# A nanobody against RuvC, mutant by mutant

The starting design is a 124-residue nanobody that lays its CDR3 loop along strands of its target, while CDR1, CDR2 and part of the framework meet a neighboring helix and loop. The target is RuvC, the bacterial endodeoxyribonuclease that cuts DNA crossover junctions.

Target sequence: MAGKVKKILGIDPGFHRMGYGVIESIGSKIKMIDYGSTETSKTKSIGERILEISCVLREIIKKHQPDSLILEELFFFKNLKTAINVAQARGAIILVAEECCLPVVELTPLQVKQSVTGFGRAEKGQIQKMVKTLLNLKEIPKPDDAADALAIAIAGSSWVKYE

Starting nanobody: QVQLQESGGGLVQPGSSLRLSCAASGFTFSLSWMHWVRQAPGKGPEWVSSINPEGSHENYATSVKGRFSISRDNPSKTLYLQMNSLRPEDSAVYYCAANEIIIDGDWTGLNQYRGQGTQVTVSS

Predicted complex (target, then binder):
């Protein structure tokens, strides 16, 4: 094999729970390395919660030394409070990645769905079932945020080619 | 040798039905996600429908939901698309496509295949 193994970190940003997934990729092959989530307490200040997310992300980056960090692009939210909270979490994540000289790649939700399911429209449960299949896992990863983060990482690996 | 051979296209009037078939060989059909993609003249490819390896979960583009039905028969390695209430905007070349998942130890590989297509023309 002429290609190098790439390590891809996918992040499902959320203020209350941030999901992460780490895979290795070479050509059209992928392998699960790690996944999980971190939660912040509703009783902590915004700054304390952002710091907690940032610290966990730095630990993940140090542990795995990924080649890139993958995020979904921010899309329209009908709930303004949710949109603001997600944007704050994304800002912190991007800042940490920049501090670590880690390239950030943003993908649309459509690109993520298409890369994982082979079609541009999928329900949440379908994406998670496909993550289990694509990474040959015994169970669907929990919590949902971790499974979504793995889907984002898979999409960022460019292992799926169309045309 | 991988082959995906579409058939069942033709010229029909609006409101008609057609059933497309895709005969598959040379790969593990029963472990593959199968898709229909269409391409009208002067436009890029448009995803139409997908079905999981077991045939238990189906998805459709908004433009065809309620009118088209995807199915598969794993013993015969055949994918189907039932197209009802056809409209002129459904006119396109319809392609069968496959995503074959290969397990290799801790690694998962993906092979992607596409057929040559079958023409569907809906006009009065």
């Amino acid at each position: 094999m002429a290609g190098k193994v790439k390590k891809i970190l996918g992040i499902d940003p959320g203020f209350h729970r941030m999901g992460y997934g780490v895979i290795e990729s070479i050509g059209s092959k992928i392998k699960m390395i790690d996944y999980g989530s971190t939660e912040t307490s509703k009783t902590k200040s915004i700054g304390e919660r952002i710091l907690e997310i940032s610290c966990v992300l730095r630990e993940i980056i140090k542990k795995h030394q990924p080649d890139s960090l993958i995020l979904e692009e921010l899309f329209f939210f009908k709930n303004l409070k949710t949109a603001i909270n997600v944007a704050q979490a994304r800002g912190a994540i991007i800042l940490v990645a920049e501090e670590c000289c880690l390239p950030v790649v943003e993908l649309t939700p459509l690109q993520v769905k298409q890369s994982v399911t082979g079609f541009g429209r999928a329900e949440k449960g379908q994406i998670q079932k496909m993550v289990k299949t694509l990474l040959n896992l015994k169970e669907i990863p929990k919590p949902d945020d971790a499974a979504d983060a793995l889907a984002i990482a898979i999409a960022g690996s460019s292992w799926v080619k169309y045309e | 040798q991988v082959q995906l051979q579409e058939s069942g296209g033709g010229l029909v009037q609006p409101g008609s039905s057609l059933r497309l078939s895709c005969a598959a060989s040379g790969f593990t059909f029963s472990l593959s996600w199968m898709h229909w993609v269409r391409q009208a003249p002067g436009k890029g490819p448009e995803w139409v429908s997908s079905i999981n390896p077991e045939g238990s979960h189906e998805n459709y583009a908004t433009s065809v939901k309620g009118r088209f039905s995807i199915s598969r028969d794993n013993p015969s390695k055949t994918l189907y698309l039932q197209m009802n209430s056809l409209r002129p905007e459904d006119s396109a070349v319809y392609y069968c496509a496959a995503n074959e998942i290969i397990i290799d130890g801790d690694w998962t590989g993906l092979n992607q295949y596409r057929g040559q297509g079958t023409q569907v023309t809906v006009s009065s």

In CDR3, Trp107 and Thr108 lie against the target's strands, and Asp104 forms a salt bridge with target Lys29. Elsewhere, binder Trp33 rests on target Met130, and binder Trp47 and Ser50 meet target Phe119. Numbering runs sequentially along each chain and follows no antibody scheme. All structures here are computed, so read every effect on binding as a prediction rather than a measurement.

## CDR1 and the target's loop

If the H35V mutant were made, would it lose grip on the target? No, its predicted grip stays about the same. Binder His35 only grazes target Thr117 and Phe119, whereas valine settles against Phe119. Binder Trp47 also reaches target Gly120, and binder His57 hydrogen-bonds to target Lys129. These added contacts bring no clear benefit, and the starting design remains the running best.

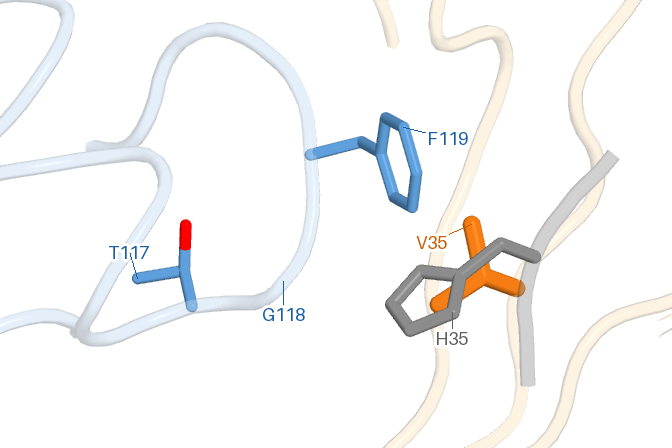
H35V beside target Thr117, Gly118 and Phe119, with the old side chain in gray, the new one in orange and target residues in blue. In every panel, a dashed line is a polar contact in that particular model; the description keeps to bonds found in a majority of the models.

## The flanks of CDR3

In the model, does I103R tighten or loosen the complex? It tightens the modelled complex. Like isoleucine, arginine lies against target Asn136, but its long, polar side chain also donates a hydrogen bond to the backbone of target Thr133. That bond may explain the gain, along with new contacts from binder Val37 and Ala97 to target Phe119 and from binder Ser50 to target Gln126. The swap is carried forward.

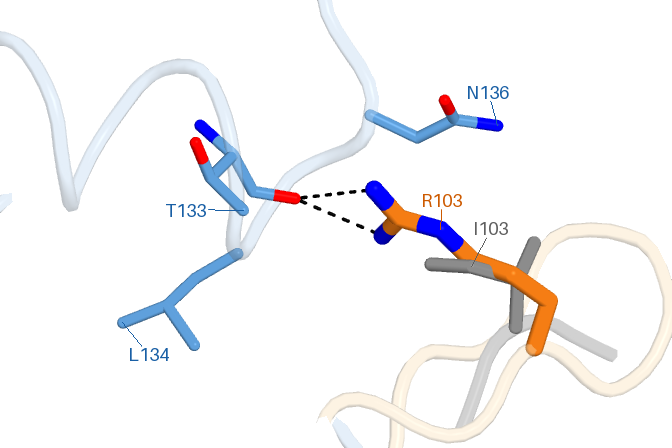
I103R beside target Thr133, Leu134 and Asn136.

Would the Q112K mutant bind less well than the running best? Yes, it is predicted to bind far less well, and it is set aside. Binder Gln112 brushes a patch that includes target Gln114, Thr117 and Lys161. A positive charge near that lysine could be unwelcome, but the mutant cannot be placed reliably, so the cause is uncertain.

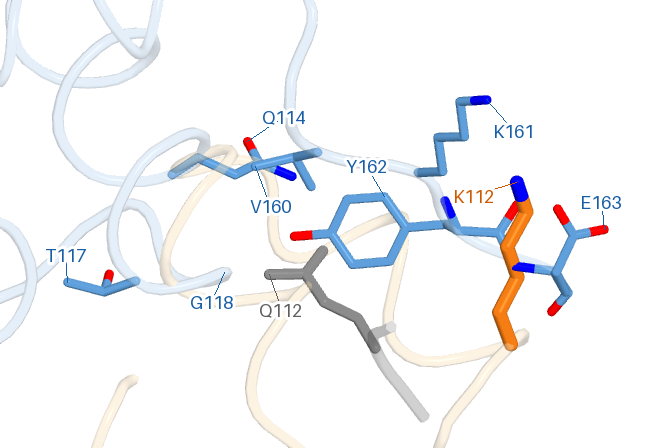
Q112K laid onto the earlier design's pose, near target Gln114, Thr117, Val160 and Lys161.

## CDR2 and the helix face

Is a colleague justified in expecting H57D/E58K to bind more poorly? No, it is predicted to bind far more strongly. Neither original residue keeps a steady hold on the target. Afterward, binder Asp57 lies against target Lys129 and forms a salt bridge with it, Lys58 finds no lasting partner, and binder Ala97 leaves target Phe119. The new charge pair is a plausible cause, though neither swap is tested alone. Both join the running best.

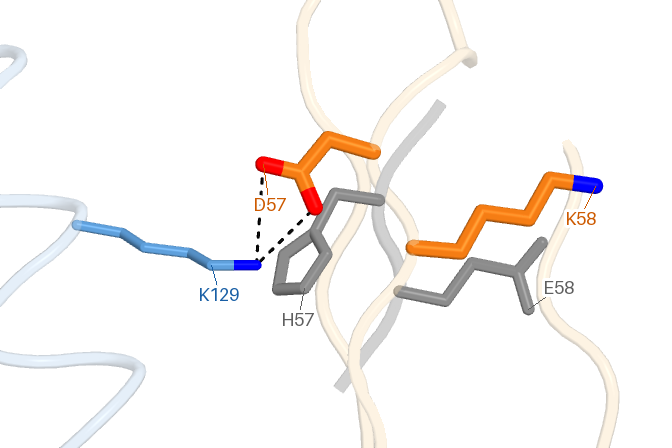
H57D/E58K with target Lys129.

## CDR3 along the strands, with CDR1 nearby

Would R103H/W107L cost the binder some grip? Yes, its predicted grip loosens, and the pair is dropped. Binder His103 lacks arginine's bond to the backbone of target Thr133. Leucine keeps target Ile26, Lys29, Ile30 and Lys31 but misses Val5, Glu24 and Ser25, which the broad tryptophan ring reaches. Binder Asp106 also slips off target Lys31. Either swap could be responsible.

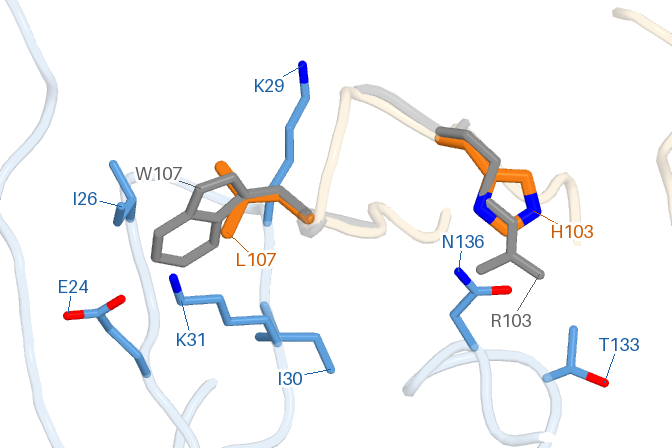
R103H/W107L with target Ile26, Lys29, Lys31, Thr133 and Asn136.

Does D106W/T108Y tighten or loosen the modelled complex? It loosens the modelled complex greatly and is not kept. In the running best, Asp106 leans on target Lys31, while Thr108 pairs backbone to backbone with target Ile30 and hydrogen-bonds to the backbone of target Leu134. Bulky rings may not fit this close approach, but the mutant has no dependable pose to confirm it.

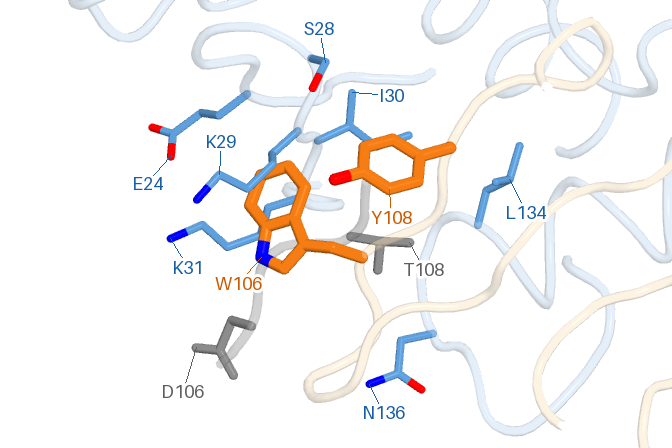
D106W/T108Y laid onto the earlier design's pose, near target Ile30, Lys31 and Leu134.

Would W107D bind less well than the running best? Yes, far less well in the prediction. Of the wide strand surface that tryptophan covers, aspartate touches only target Lys29, and a new hydrogen bond from binder Arg103 to target Asn136 does not compensate. Despite its lysines, this patch seems to favor broad nonpolar coverage over a small opposite charge. Trp107 stays.

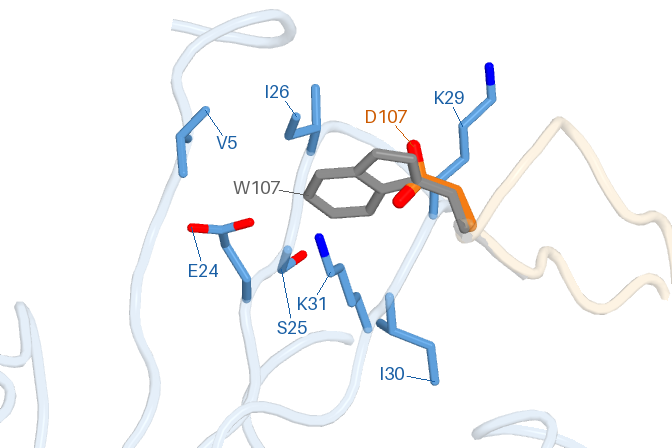
W107D with target Val5, Glu24, Ile26, Lys29 and Lys31.

Is it true that H35Q/Q112S binds more poorly than the running best? Yes, its computed binding is weaker. Binder position 35 trades contact with target Phe119 for a hydrogen bond to the backbone of target Thr117. Binder Gln112, which now bonds to the backbone of target Ser115, becomes a serine that is apparently too short to reach. Either loss may matter, and neither swap is kept.

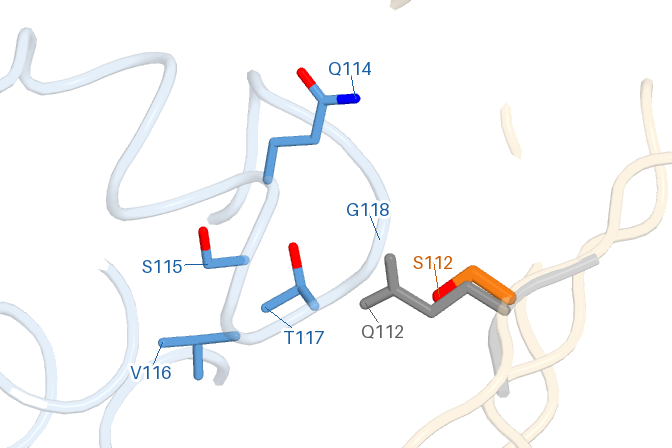
Q112S beside target Gln114, Ser115 and Thr117.

If W107D/T108S were made, would it lose grip? Yes, its predicted grip loosens sharply, and it is discarded. The swaps remove the ring that covers the target's strands and trim a methyl group from the residue against target Leu134. No trustworthy pose emerges. Since W107D alone is already very costly, serine's share cannot be judged.

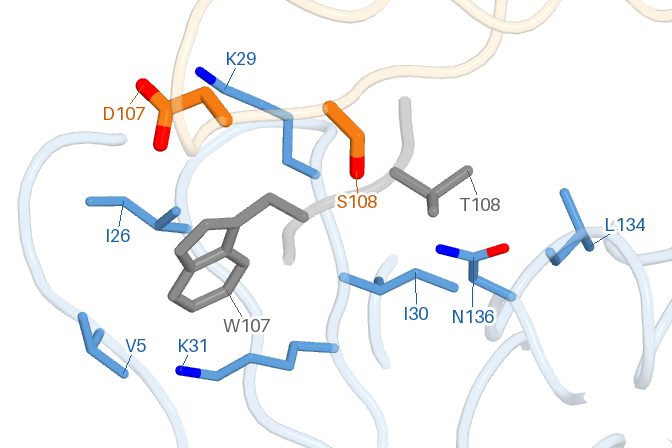
W107D/T108S laid onto the earlier design's pose, near target Ile26, Ile30 and Leu134.

In the model, does D106N tighten or loosen the complex? Neither; the modelled complex holds about as well. Asparagine rests on target Lys31 just as the similarly shaped aspartate does, suggesting that this contact needs no negative charge. The running best keeps Asp106.

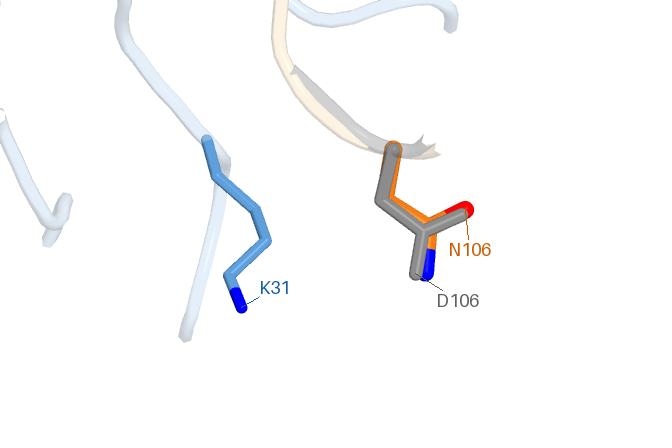
D106N beside target Lys31.

Would T108V/Q112R bind less well than the running best? Yes, its predicted binding is much weaker, so both swaps are left behind. Valine retains the backbone pairing with target Ile30 and still touches Leu134, but has no hydroxyl to bond to the Leu134 backbone. Binder Arg112 keeps the bond to target Ser115 and adds contacts with Val116 and Gly118. Meanwhile, binder Arg103 shifts its bond from target Thr133 to Asn136, and binder Asn99 leaves target Met130. The missing hydroxyl or the added charge, which recalls Q112K, could be to blame.

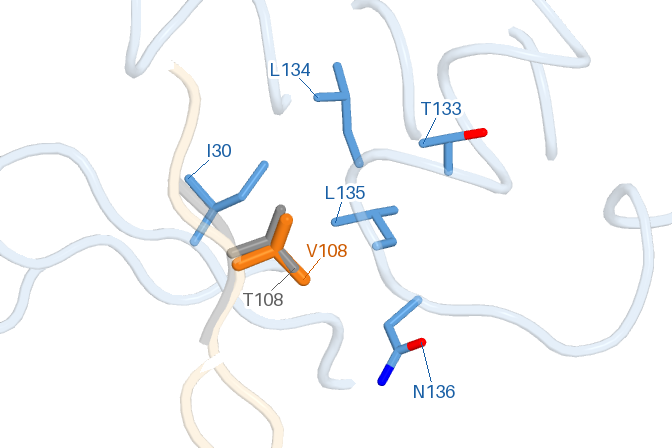
T108V with target Ile30, Thr133, Leu134 and Asn136.

## Around the target's helices

Is a colleague's suspicion that W33Y binds more poorly borne out? Yes, predicted binding weakens. Tyrosine preserves the hydrogen bond to target Thr133 and sits against that residue, but gives up tryptophan's contacts with target Lys129 and Met130. Binder Asp57 also loses its close packing with Lys129. The larger ring probably spans this helix face better, and Trp33 stays.

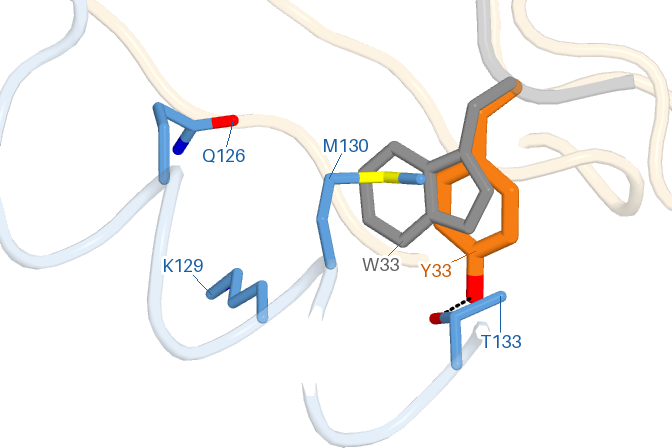
W33Y with target Gln126, Lys129, Met130 and Thr133.

Would the L110V mutant lose grip on the target? No, its predicted grip tightens, and it becomes the running best. Leucine and valine both rest on target Leu134, so the local contact does not explain the gain. The shorter side chain may let the nanobody settle differently, since binder Trp47 now meets target Ala122, binder Ser50 lies against target Gln126, and binder Thr62 hydrogen-bonds to target Glu123.

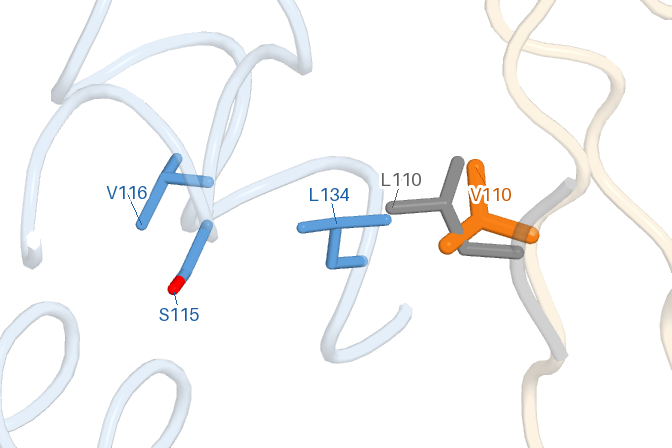
L110V with target Ser115, Val116 and Leu134.

Does H35F/D57S tighten or loosen the complex? It loosens the computed complex greatly and is not adopted. Phenylalanine meets target Phe119 as histidine does, but serine forfeits the salt bridge to target Lys129. Binder Asn99 and Ser50 also lose contacts, while binder Val110 and Gln112 pick up target Trp159 and Tyr162, respectively. The lost charge pair is a likely factor, though the larger ring may also disturb its neighbors.

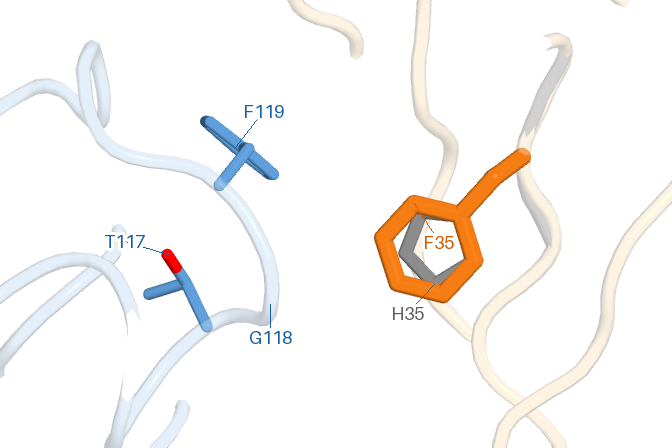
H35F near target Thr117, Gly118 and Phe119, with the old binder laid onto the new pose.

Would S50H/N59Q bind less well than the running best? Yes, it is expected to bind far less well. Both new residues touch target Gln126, but the hydrogen bonds from binder Asn59 to target Gln126 and Lys129 disappear. Binder Trp33 lets go of target Thr133, and binder Trp47 of target Ala122. The larger side chains may push the helix away, although their effects cannot be separated. Neither is kept.

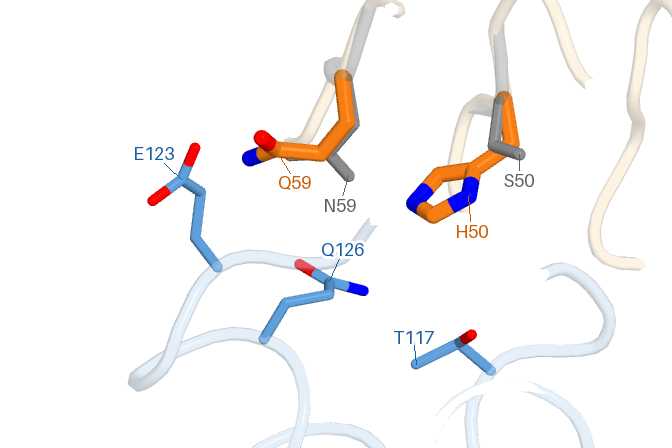
S50H/N59Q near target Thr117, Glu123 and Gln126, with the old binder laid onto the new pose.

## The whole interface

The best design in the series carries H57D/E58K/I103R/L110V. Its interface is modelled with confidence, and it is predicted to bind far better than the start.

Its sequence: QVQLQESGGGLVQPGSSLRLSCAASGFTFSLSWMHWVRQAPGKGPEWVSSINPEGSDKNYATSVKGRFSISRDNPSKTLYLQMNSLRPEDSAVYYCAANEIIRDGDWTGVNQYRGQGTQVTVSS

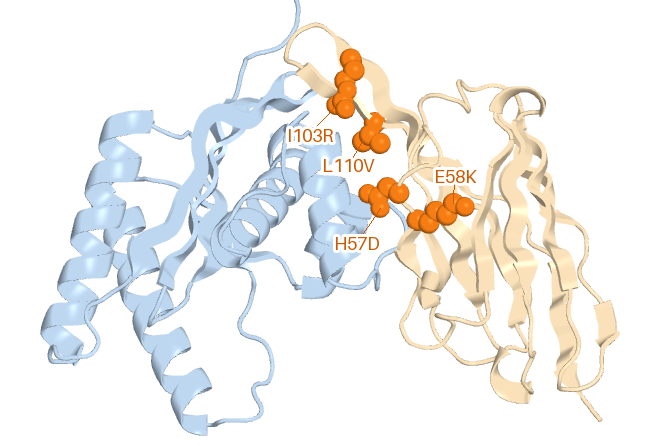
The whole final complex, with the target in pale blue, the binder in pale orange and the side chains that differ from the start as orange spheres.

Along the target's strands, the predictions favor a broad aromatic ring at binder position 107, next to a threonine at 108 that links target Ile30 and Leu134. On the helix face they favor tryptophan at binder position 33, a long hydrogen-bond donor at 103 and a compact nonpolar residue at 110. Paired swaps suggest, less firmly, an acid at 57 facing target Lys129 and small polar residues at 50 and 59 beside target Gln126.

The binder tolerates valine at 35 and asparagine at 106 with no predicted gain. The predictions argue against shrinking Trp33 or Trp107, placing a positive charge at 112 and, on paired evidence only, adding bulk at 50, 59, 106 or 108.